# Recognition of an Hpt domain-containing protein by a nanobody

The surface covered by this nanobody is helical, with nonpolar side chains and a tryptophan lying among glutamates. It belongs to an Hpt domain-containing protein from Rhodobacterales.

Target sequence: MHKENVRLDPGKLSELYSQLGETGAEDVVCRAIEELAVRLSHCERLWRQNDMENLRKNARSLIAISDQIGMTAMAAIAGDVTDAVDSKDSPAIAATVFRLLRVGERSLTAVWEQQDLSI

Starting nanobody: DVQLVESGGGSVQAGGSLRLSCAASGKLRDFKMVGWFRQAPGKEREGVAAGLRLIDYNYYADSVKGRFTVSLDNAENTVYLQMNSLKPEDTALYYCAAAKRLRFRALPPSNYDYWGQGTQVTVSS

Here is the predicted structure of the unmutated complex.
């Protein structure tokens, strides 16, 4: 079974820690995760409502936020959503939204698995 | 502000089970973390278990792993702590706590903004 690489880009994380320190980098990552979680929860709803304009806007926001913290897989899939919407390809929109939700959920969880948050 | 109310505490024999509940008033959807803490007489308050509301991830202190389970019920606006295989050393005042912001570490009490009054759990030998 193939899984997308959902780990944060180590180079991007290292850059954040270098620029902001441990507390500052944590704040940036945690705020980004909060925003990503909210926007992911909206994607399925917007798609079911056939609100393609707002689905596209939401997906573009996901790209920007994901890139900020090095979530490369999620940024790529959110890009695929925008491409599918722009092509008016309904099966591709459905497929990419479903993939975004699955990989997105996994990507957010992986942040805590990647960080030692047990204590 | 939000009020947290714990219930379900009581006395049980070692090996027994209890389920604690934490009902939140108001806007539970604003919370990013909900945790269970305990304080035994003469000891510091310690994190026991925590759940992230927007992310499917739960934390447990090593002393309770495999015995305790945290779960959330979005429809009831309630968080639960199922405690199995209870030991006398689990005797403590148990608190529910909630935080409006995610933090990488979910067990430190300092990361939580709102606290309940606590419910007593007593486990006899």
């Amino acid at each position: 079974m193939h899984k997308e690489n959902v780990r944060l880009d180590p180079g991007k994380l290292s850059e954040l820690y270098s620029q902001l320190g441990e507390t500052g980098a944590e704040d940036v990552v945690c705020r980004a995760i909060e925003e990503l979680a909210v926007r992911l929860s909206h994607c399925e709803r917007l798609w079911r409502q056939n609100d393609m304009e707002n689905l596209r806007k939401n997906a573009r926001s996901l790209i920007a936020i994901s890139d900020q913290i090095g979530m490369t897989a999620m940024a790529a899939i959110a890009g695929d959503v925008t491409d599918a919407v722009d092509s008016k390809d309904s099966p591709a929109i459905a497929a990419t939204v479903f993939r975004l939700l699955r990989v997105g959920e996994r990507s957010l969880t992986a942040v805590w698995e990647q960080q030692d948050l047990s204590i | 502000d939000v009020q947290l109310v714990e219930s379900g505490g009581g006395s049980v024999q070692a090996g027994g089970s209890l389920r604690l509940s934490c009902a939140a008033s108001g806007k539970l959807r604003d919370f990013k973390m909900v945790g269970w803490f305990r304080q035994a007489p003469g000891k510091e308050r310690e994190g026991v278990a925590a759940g992230l509301r927007l992310i499917d991830y739960n934390y447990y202190a090593d002393s309770v792993k495999g015995r305790f389970t945290v779960s959330l019920d979005n429809a009831e606006n309630t968080v639960y702590l199922q405690m199995n295989s209870l030991k006398p050393e689990d005797t403590a005042l148990y608190y529910c706590a909630a935080a409006k912001r995610l933090r990488f570490r979910a067990l430190p009490p300092s990361n939580y903004d709102y606290w309940g009054q606590g419910t007593q759990v007593t486990v006899s030998s």

Residues are numbered sequentially along each chain, without an antibody numbering scheme. In the starting design, binder L52, I55 and Y57 of CDR2 gather around target W112. From CDR3, L102 rests against target C30, I33, E34 and W112, while F104 meets target E26, V29, C30, V111 and L117. All structures and outcomes here come from prediction rather than measurement.

1. Introduced into the binder, L102Y gives a predicted affinity that is severely compromised. The leucine lies between target C30, I33, E34 and W112, and its backbone hydrogen-bonds to E34. With tyrosine, no reliable complex is obtained. A plausible reading is that this site accommodates a branched aliphatic group more readily than a larger, rigid ring bearing a hydroxyl.

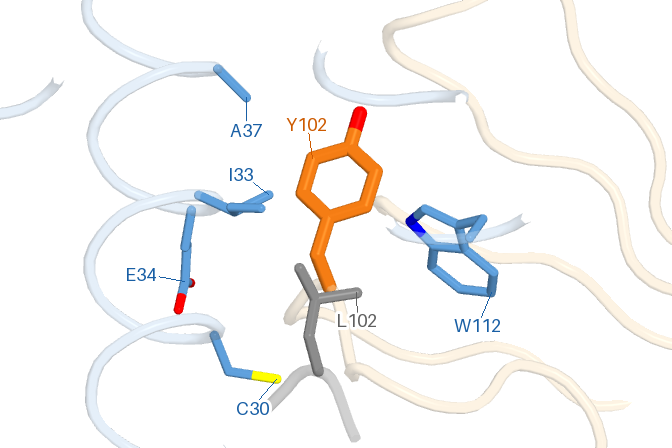
Binder L102Y, with the old side chain in gray, the new one in orange, and target C30, I33, E34, A37 and W112 in blue. In every panel, a dashed line is a polar contact in that particular model; a bond that most other predictions lack is treated as absent in the text.

2. Against the running best, still the starting design, L52I is predicted to leave binding about the same. Either isomer touches target W112 from CDR2, suggesting that the position of the branch matters little. Elsewhere, binder R101 is no longer near the like charge of target R31, and binder L102 loses its backbone hydrogen bond to target E34. The replacement is not kept.

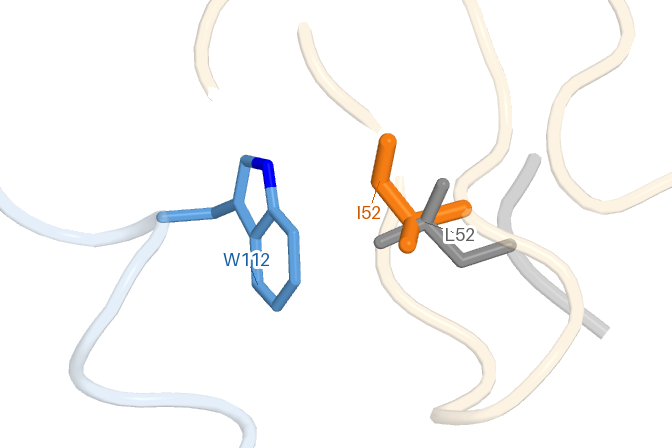
Binder L52I beside target W112.

3. As modelled, Y59D is a large loss for binding. This CDR2 tyrosine only grazes target W112, yet the aspartate variant cannot be placed with confidence. So slight a contact does not explain the result, although an added negative charge may be unwelcome near an acidic surface.

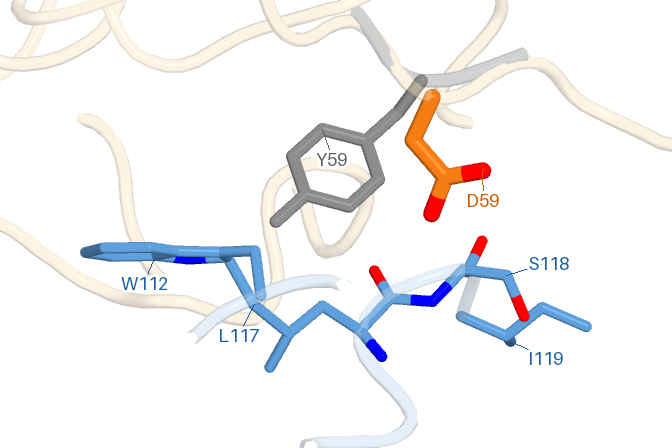
Binder Y59D, laid onto the earlier pose, with target W112, L117, S118 and I119.

4. Predicted binding by the variant with I55P and R101L trails far behind that of the running best. In CDR2, I55 lies against target I33, L108, T109 and W112, while R101 of CDR3 sits near target R31. The variant has no dependable binding mode. Proline may distort the loop and spoil its packing, outweighing any relief of charge repulsion, but the two effects cannot be separated.

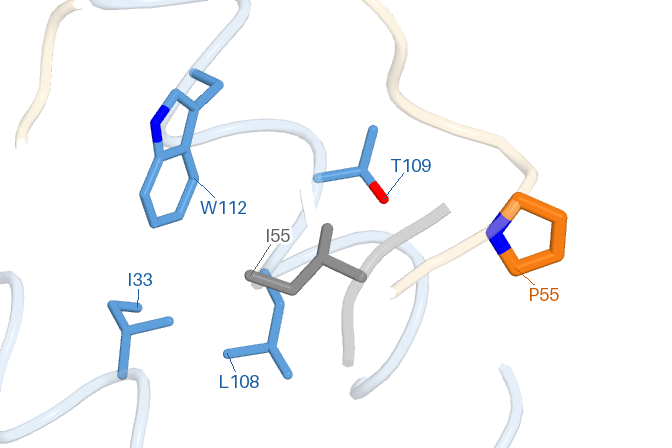
Binder I55P, laid onto the earlier pose, with target I33, L108, T109 and W112.

5. The binder with A106P is expected to outbind the running best. The CDR3 alanine has no persistent contact, whereas proline rests on target W112. Binder Y59 now reaches target Q115, and the backbones of binder L102 and F104 gain hydrogen bonds to target R31 and Q115, respectively. In exchange, binder K32 leaves target E34, L102 leaves target C30, and F104 loses its backbone bond to target E26. Proline probably helps by covering the indole and restricting the loop. This variant becomes the running best.

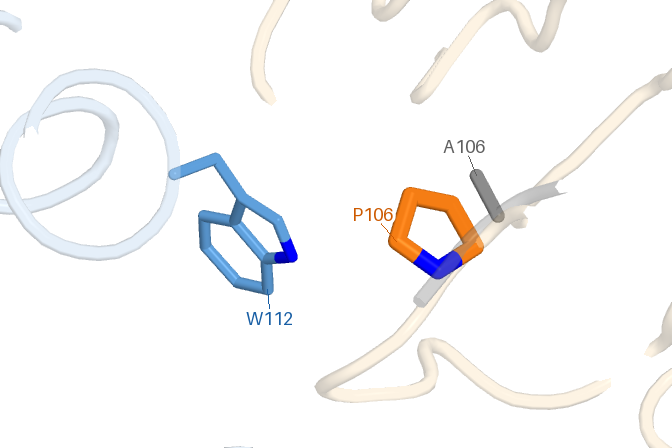
Binder A106P beside target W112.

6. Introduced into this new background, F104L gives a computed affinity that is roughly conserved. Leucine retains the CDR3 phenylalanine's packing against target E26 and C30 but gives up V111 and Q115. Its backbone bonds to target E26 and W112, where before the partners were W112 and Q115. Other contacts are both gained and lost. A smaller hydrophobe appears adequate here, but F104 stays.

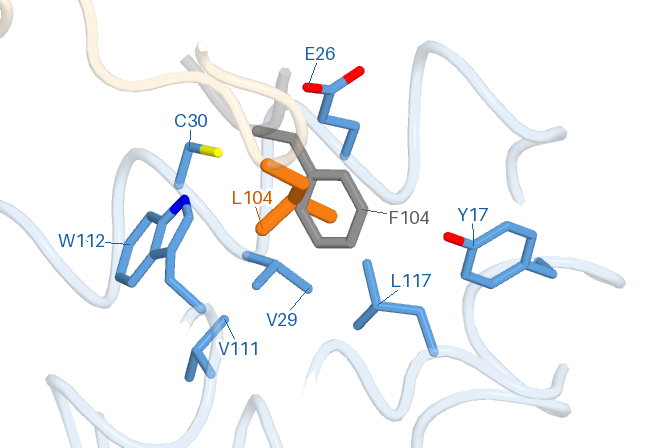
Binder F104L among target Y17, E26, V29, C30, V111, W112 and L117.

7. Against the running best, K100L is predicted to leave affinity essentially unchanged. Neither side chain at this CDR3 position holds a lasting contact with the target, which may be why removing the charge matters so little. The backbone bond from binder L102 to target R31 disappears without evident cost. K100 is retained.

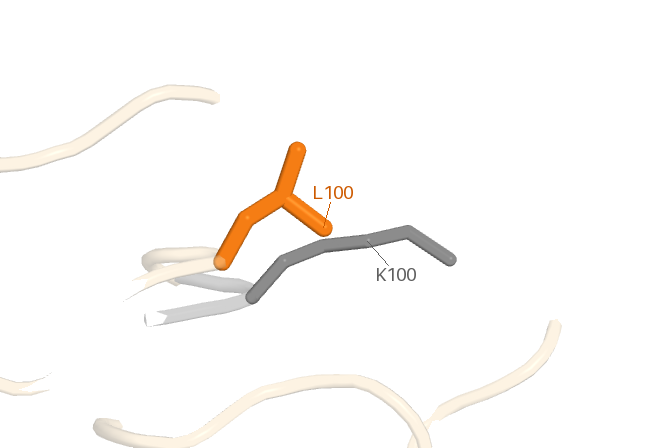
Binder K100L, with no target residue near enough to be drawn.

8. As modelled, the pair L54V and R103V is a gain for binding. At CDR2 position 54, valine keeps the contact with target E34 and relinquishes A37. At CDR3 position 103, the backbone bond to target W112 survives the change of side chain. Binder K32 regains target E34 and binder L102 regains target C30, while binder R101 loses its contact with target R31 and its salt bridge to E34. The smaller side chains may let the loops settle better, though neither can be credited alone. Both are carried forward with A106P.

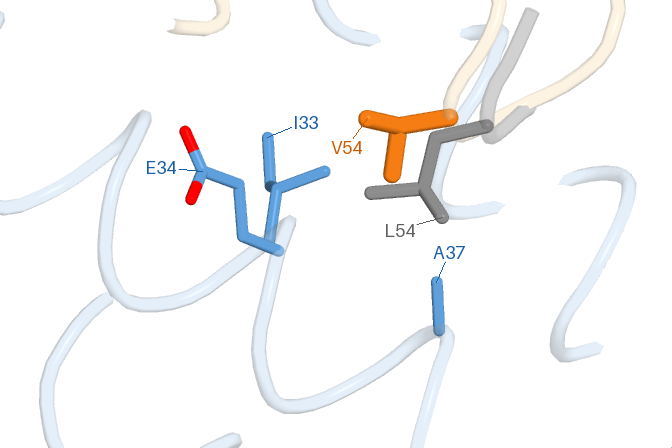
Binder L54V with target I33, E34 and A37.

9. Predicted binding by the variant with Y57H and L102R falls far short of the running best. Binder Y57 covers target T109, W112 and E113, and L102 occupies the largely nonpolar site beside target I33. No credible complex remains once both are replaced. Arginine would bring a positive charge into that site, near target R31, but the smaller, more polar histidine may share the responsibility.

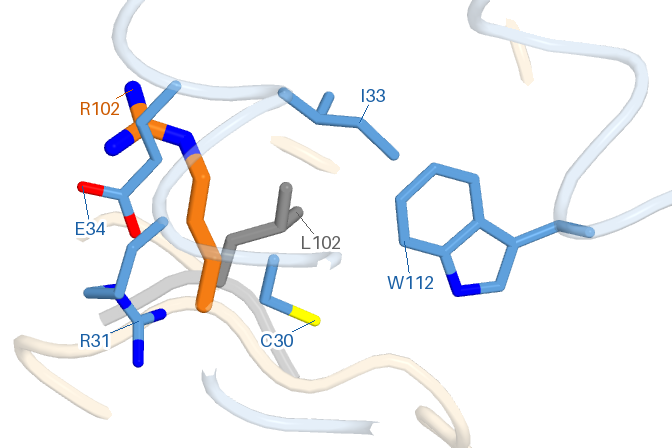
Binder L102R, laid onto the earlier pose, with target C30, R31, I33, E34 and W112.

10. The binder with V103F and R105Y is expected to underperform the running best by a wide margin. In CDR3, V103 bonds to target W112 through its backbone, and R105 forms salt bridges with target E22 and E26. The variant finds no convincing orientation. Tyrosine cannot reproduce those ion pairs, and phenylalanine may crowd the loop, so either replacement could account for the loss.

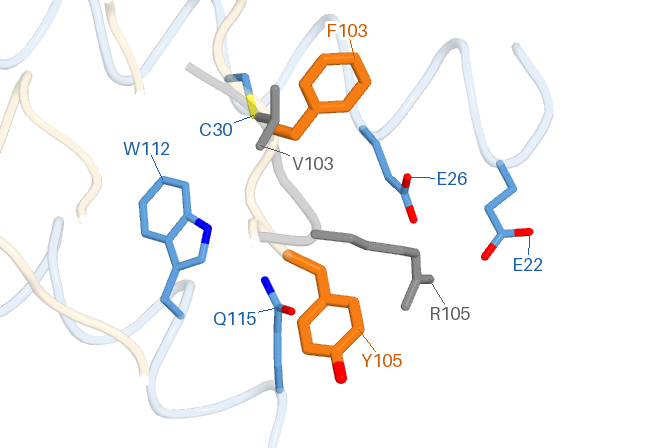
Binder V103F and R105Y, laid onto the earlier pose, with target E22, E26, C30, W112 and Q115.

11. Introduced together, V54Y and R101Q give a predicted affinity that is greatly reduced. Binder V54 lies against target E34, whereas R101 now only brushes target R31 and E34. The variant's placement is uncertain. Tyrosine may be too bulky so close to the helix, although a role for the arginine's charge cannot be excluded.

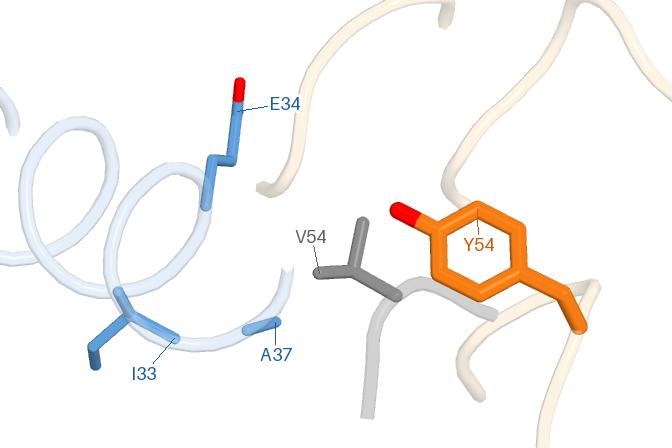
Binder V54Y, laid onto the earlier pose, with target I33, E34 and A37.

12. Against the running best, F104N is predicted to make a much poorer binder. The phenylalanine spans target E26, V29, C30, V111 and Q115, with backbone bonds to W112 and Q115. Asparagine yields no trustworthy complex. Since leucine is tolerated in variant 6, the position seems to need hydrophobic bulk more than aromaticity, and a small polar amide supplies neither.

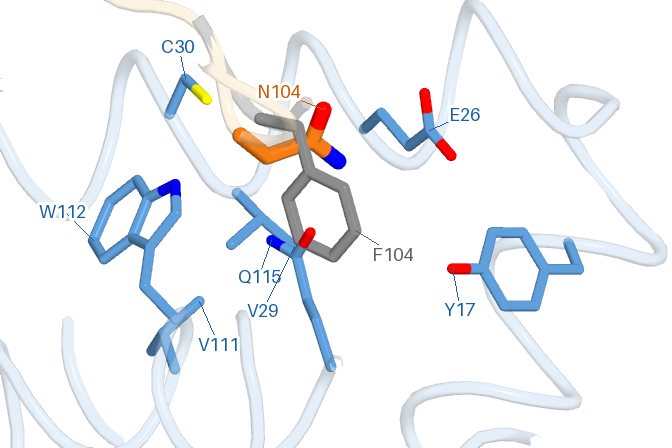
Binder F104N, laid onto the earlier pose, with target Y17, E26, V29, C30, V111, W112 and Q115.

13. As modelled, V54I makes little difference to binding. Isoleucine keeps the contact with target E34 and extends to A37, as the original leucine does. The extra reach brings no evident benefit, suggesting that either β-branched side chain serves. V54 remains.

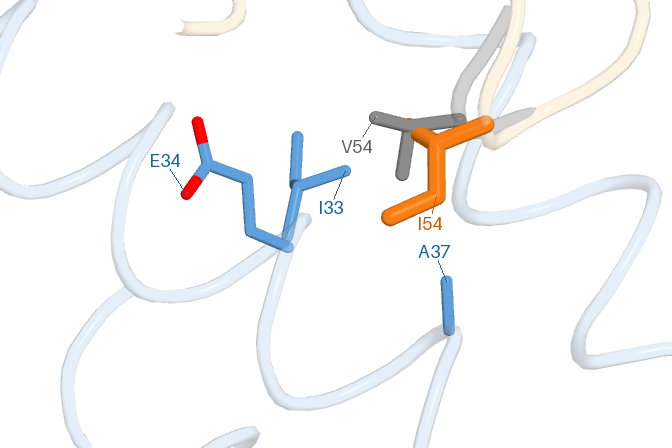
Binder V54I with target I33, E34 and A37.

14. Computed binding by the variant with L102F and F104L lags well behind that of the running best, a large loss. Binder F102 keeps the leucine's packing partners and adds target V111, but loses the backbone bond to R31. Binder L104 touches only target E26 and C30 and lacks the former backbone bonds. The nanobody shifts: its M33 meets target W112 and its V54 reaches target A37 and V38, while its I55 leaves target L108, T109 and W112. Variants 1 and 6 point to the ring at 102 as the likelier cause, though it is not tested alone.

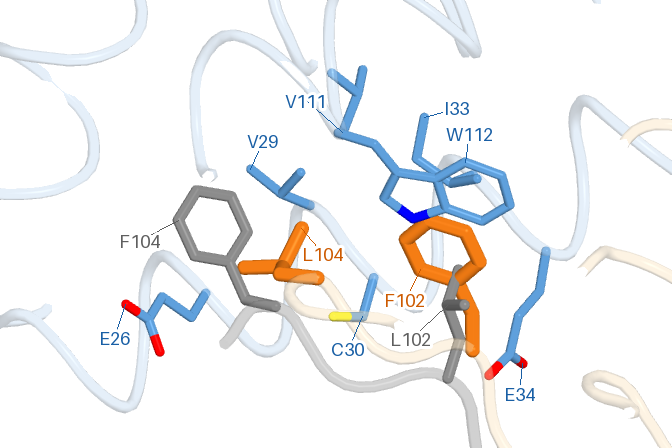
Binder L102F and F104L with target E26, V29, C30, I33, E34, V111 and W112.

15. The binder with L102D is expected to bind far more weakly than the running best. The leucine's fit among target C30, I33, E34 and W112 gives way to no well-defined arrangement. Aspartate would place a carboxylate against nonpolar groups and beside target E34, so lost packing, desolvation and repulsion probably all contribute.

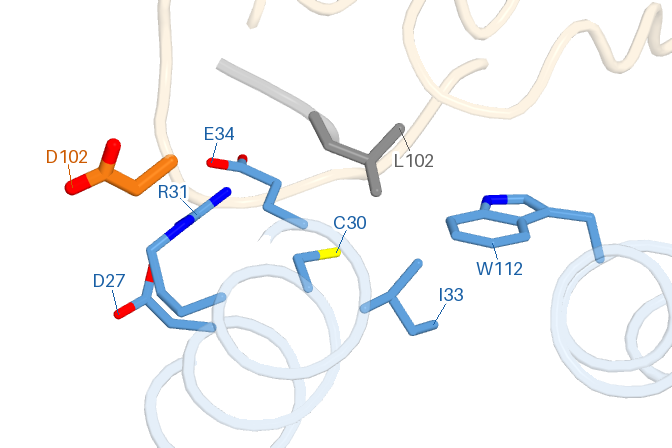
Binder L102D, laid onto the earlier pose, with target D27, C30, R31, I33, E34 and W112.

The best design overall is variant 8, carrying L54V, R103V and A106P. Its interface is modelled with confidence, and it is predicted to bind far better than the starting nanobody.

Final sequence: DVQLVESGGGSVQAGGSLRLSCAASGKLRDFKMVGWFRQAPGKEREGVAAGLRVIDYNYYADSVKGRFTVSLDNAENTVYLQMNSLKPEDTALYYCAAAKRLVFRPLPPSNYDYWGQGTQVTVSS

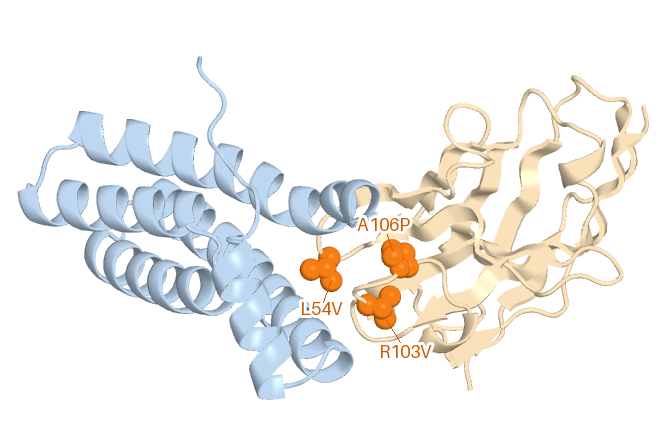
The final complex, with the target in pale blue, the binder in pale orange, and the side chains from L54V, R103V and A106P as orange spheres.

The predictions favor a binder that fills the nonpolar patch around target C30 and I33 and surrounds target W112. At binder position 102 they favor leucine, since every variant with an aromatic or charged residue there fares much worse. Position 104 calls for a hydrophobe, either phenylalanine or, alongside L102, leucine. Around the tryptophan, the favored arrangement has proline at 106, leucine or isoleucine at 52, and tyrosine at 59, together with I55 and Y57, whose replacements are tested only in pairs. Valines at 54 and 103 are favored jointly, and isoleucine also serves at 54.

At the acidic margins, the final model pairs binder R105 with target E22 and E26, while target D116 takes a salt bridge from framework K65 and a hydrogen bond from binder Y59. The predictions argue against aspartate at binder positions 59 and 102, tyrosine at 102 and asparagine at 104. On the weaker evidence of paired replacements, they also discourage proline at 55, large rings at 54 or 103, and removal of the charge at 105.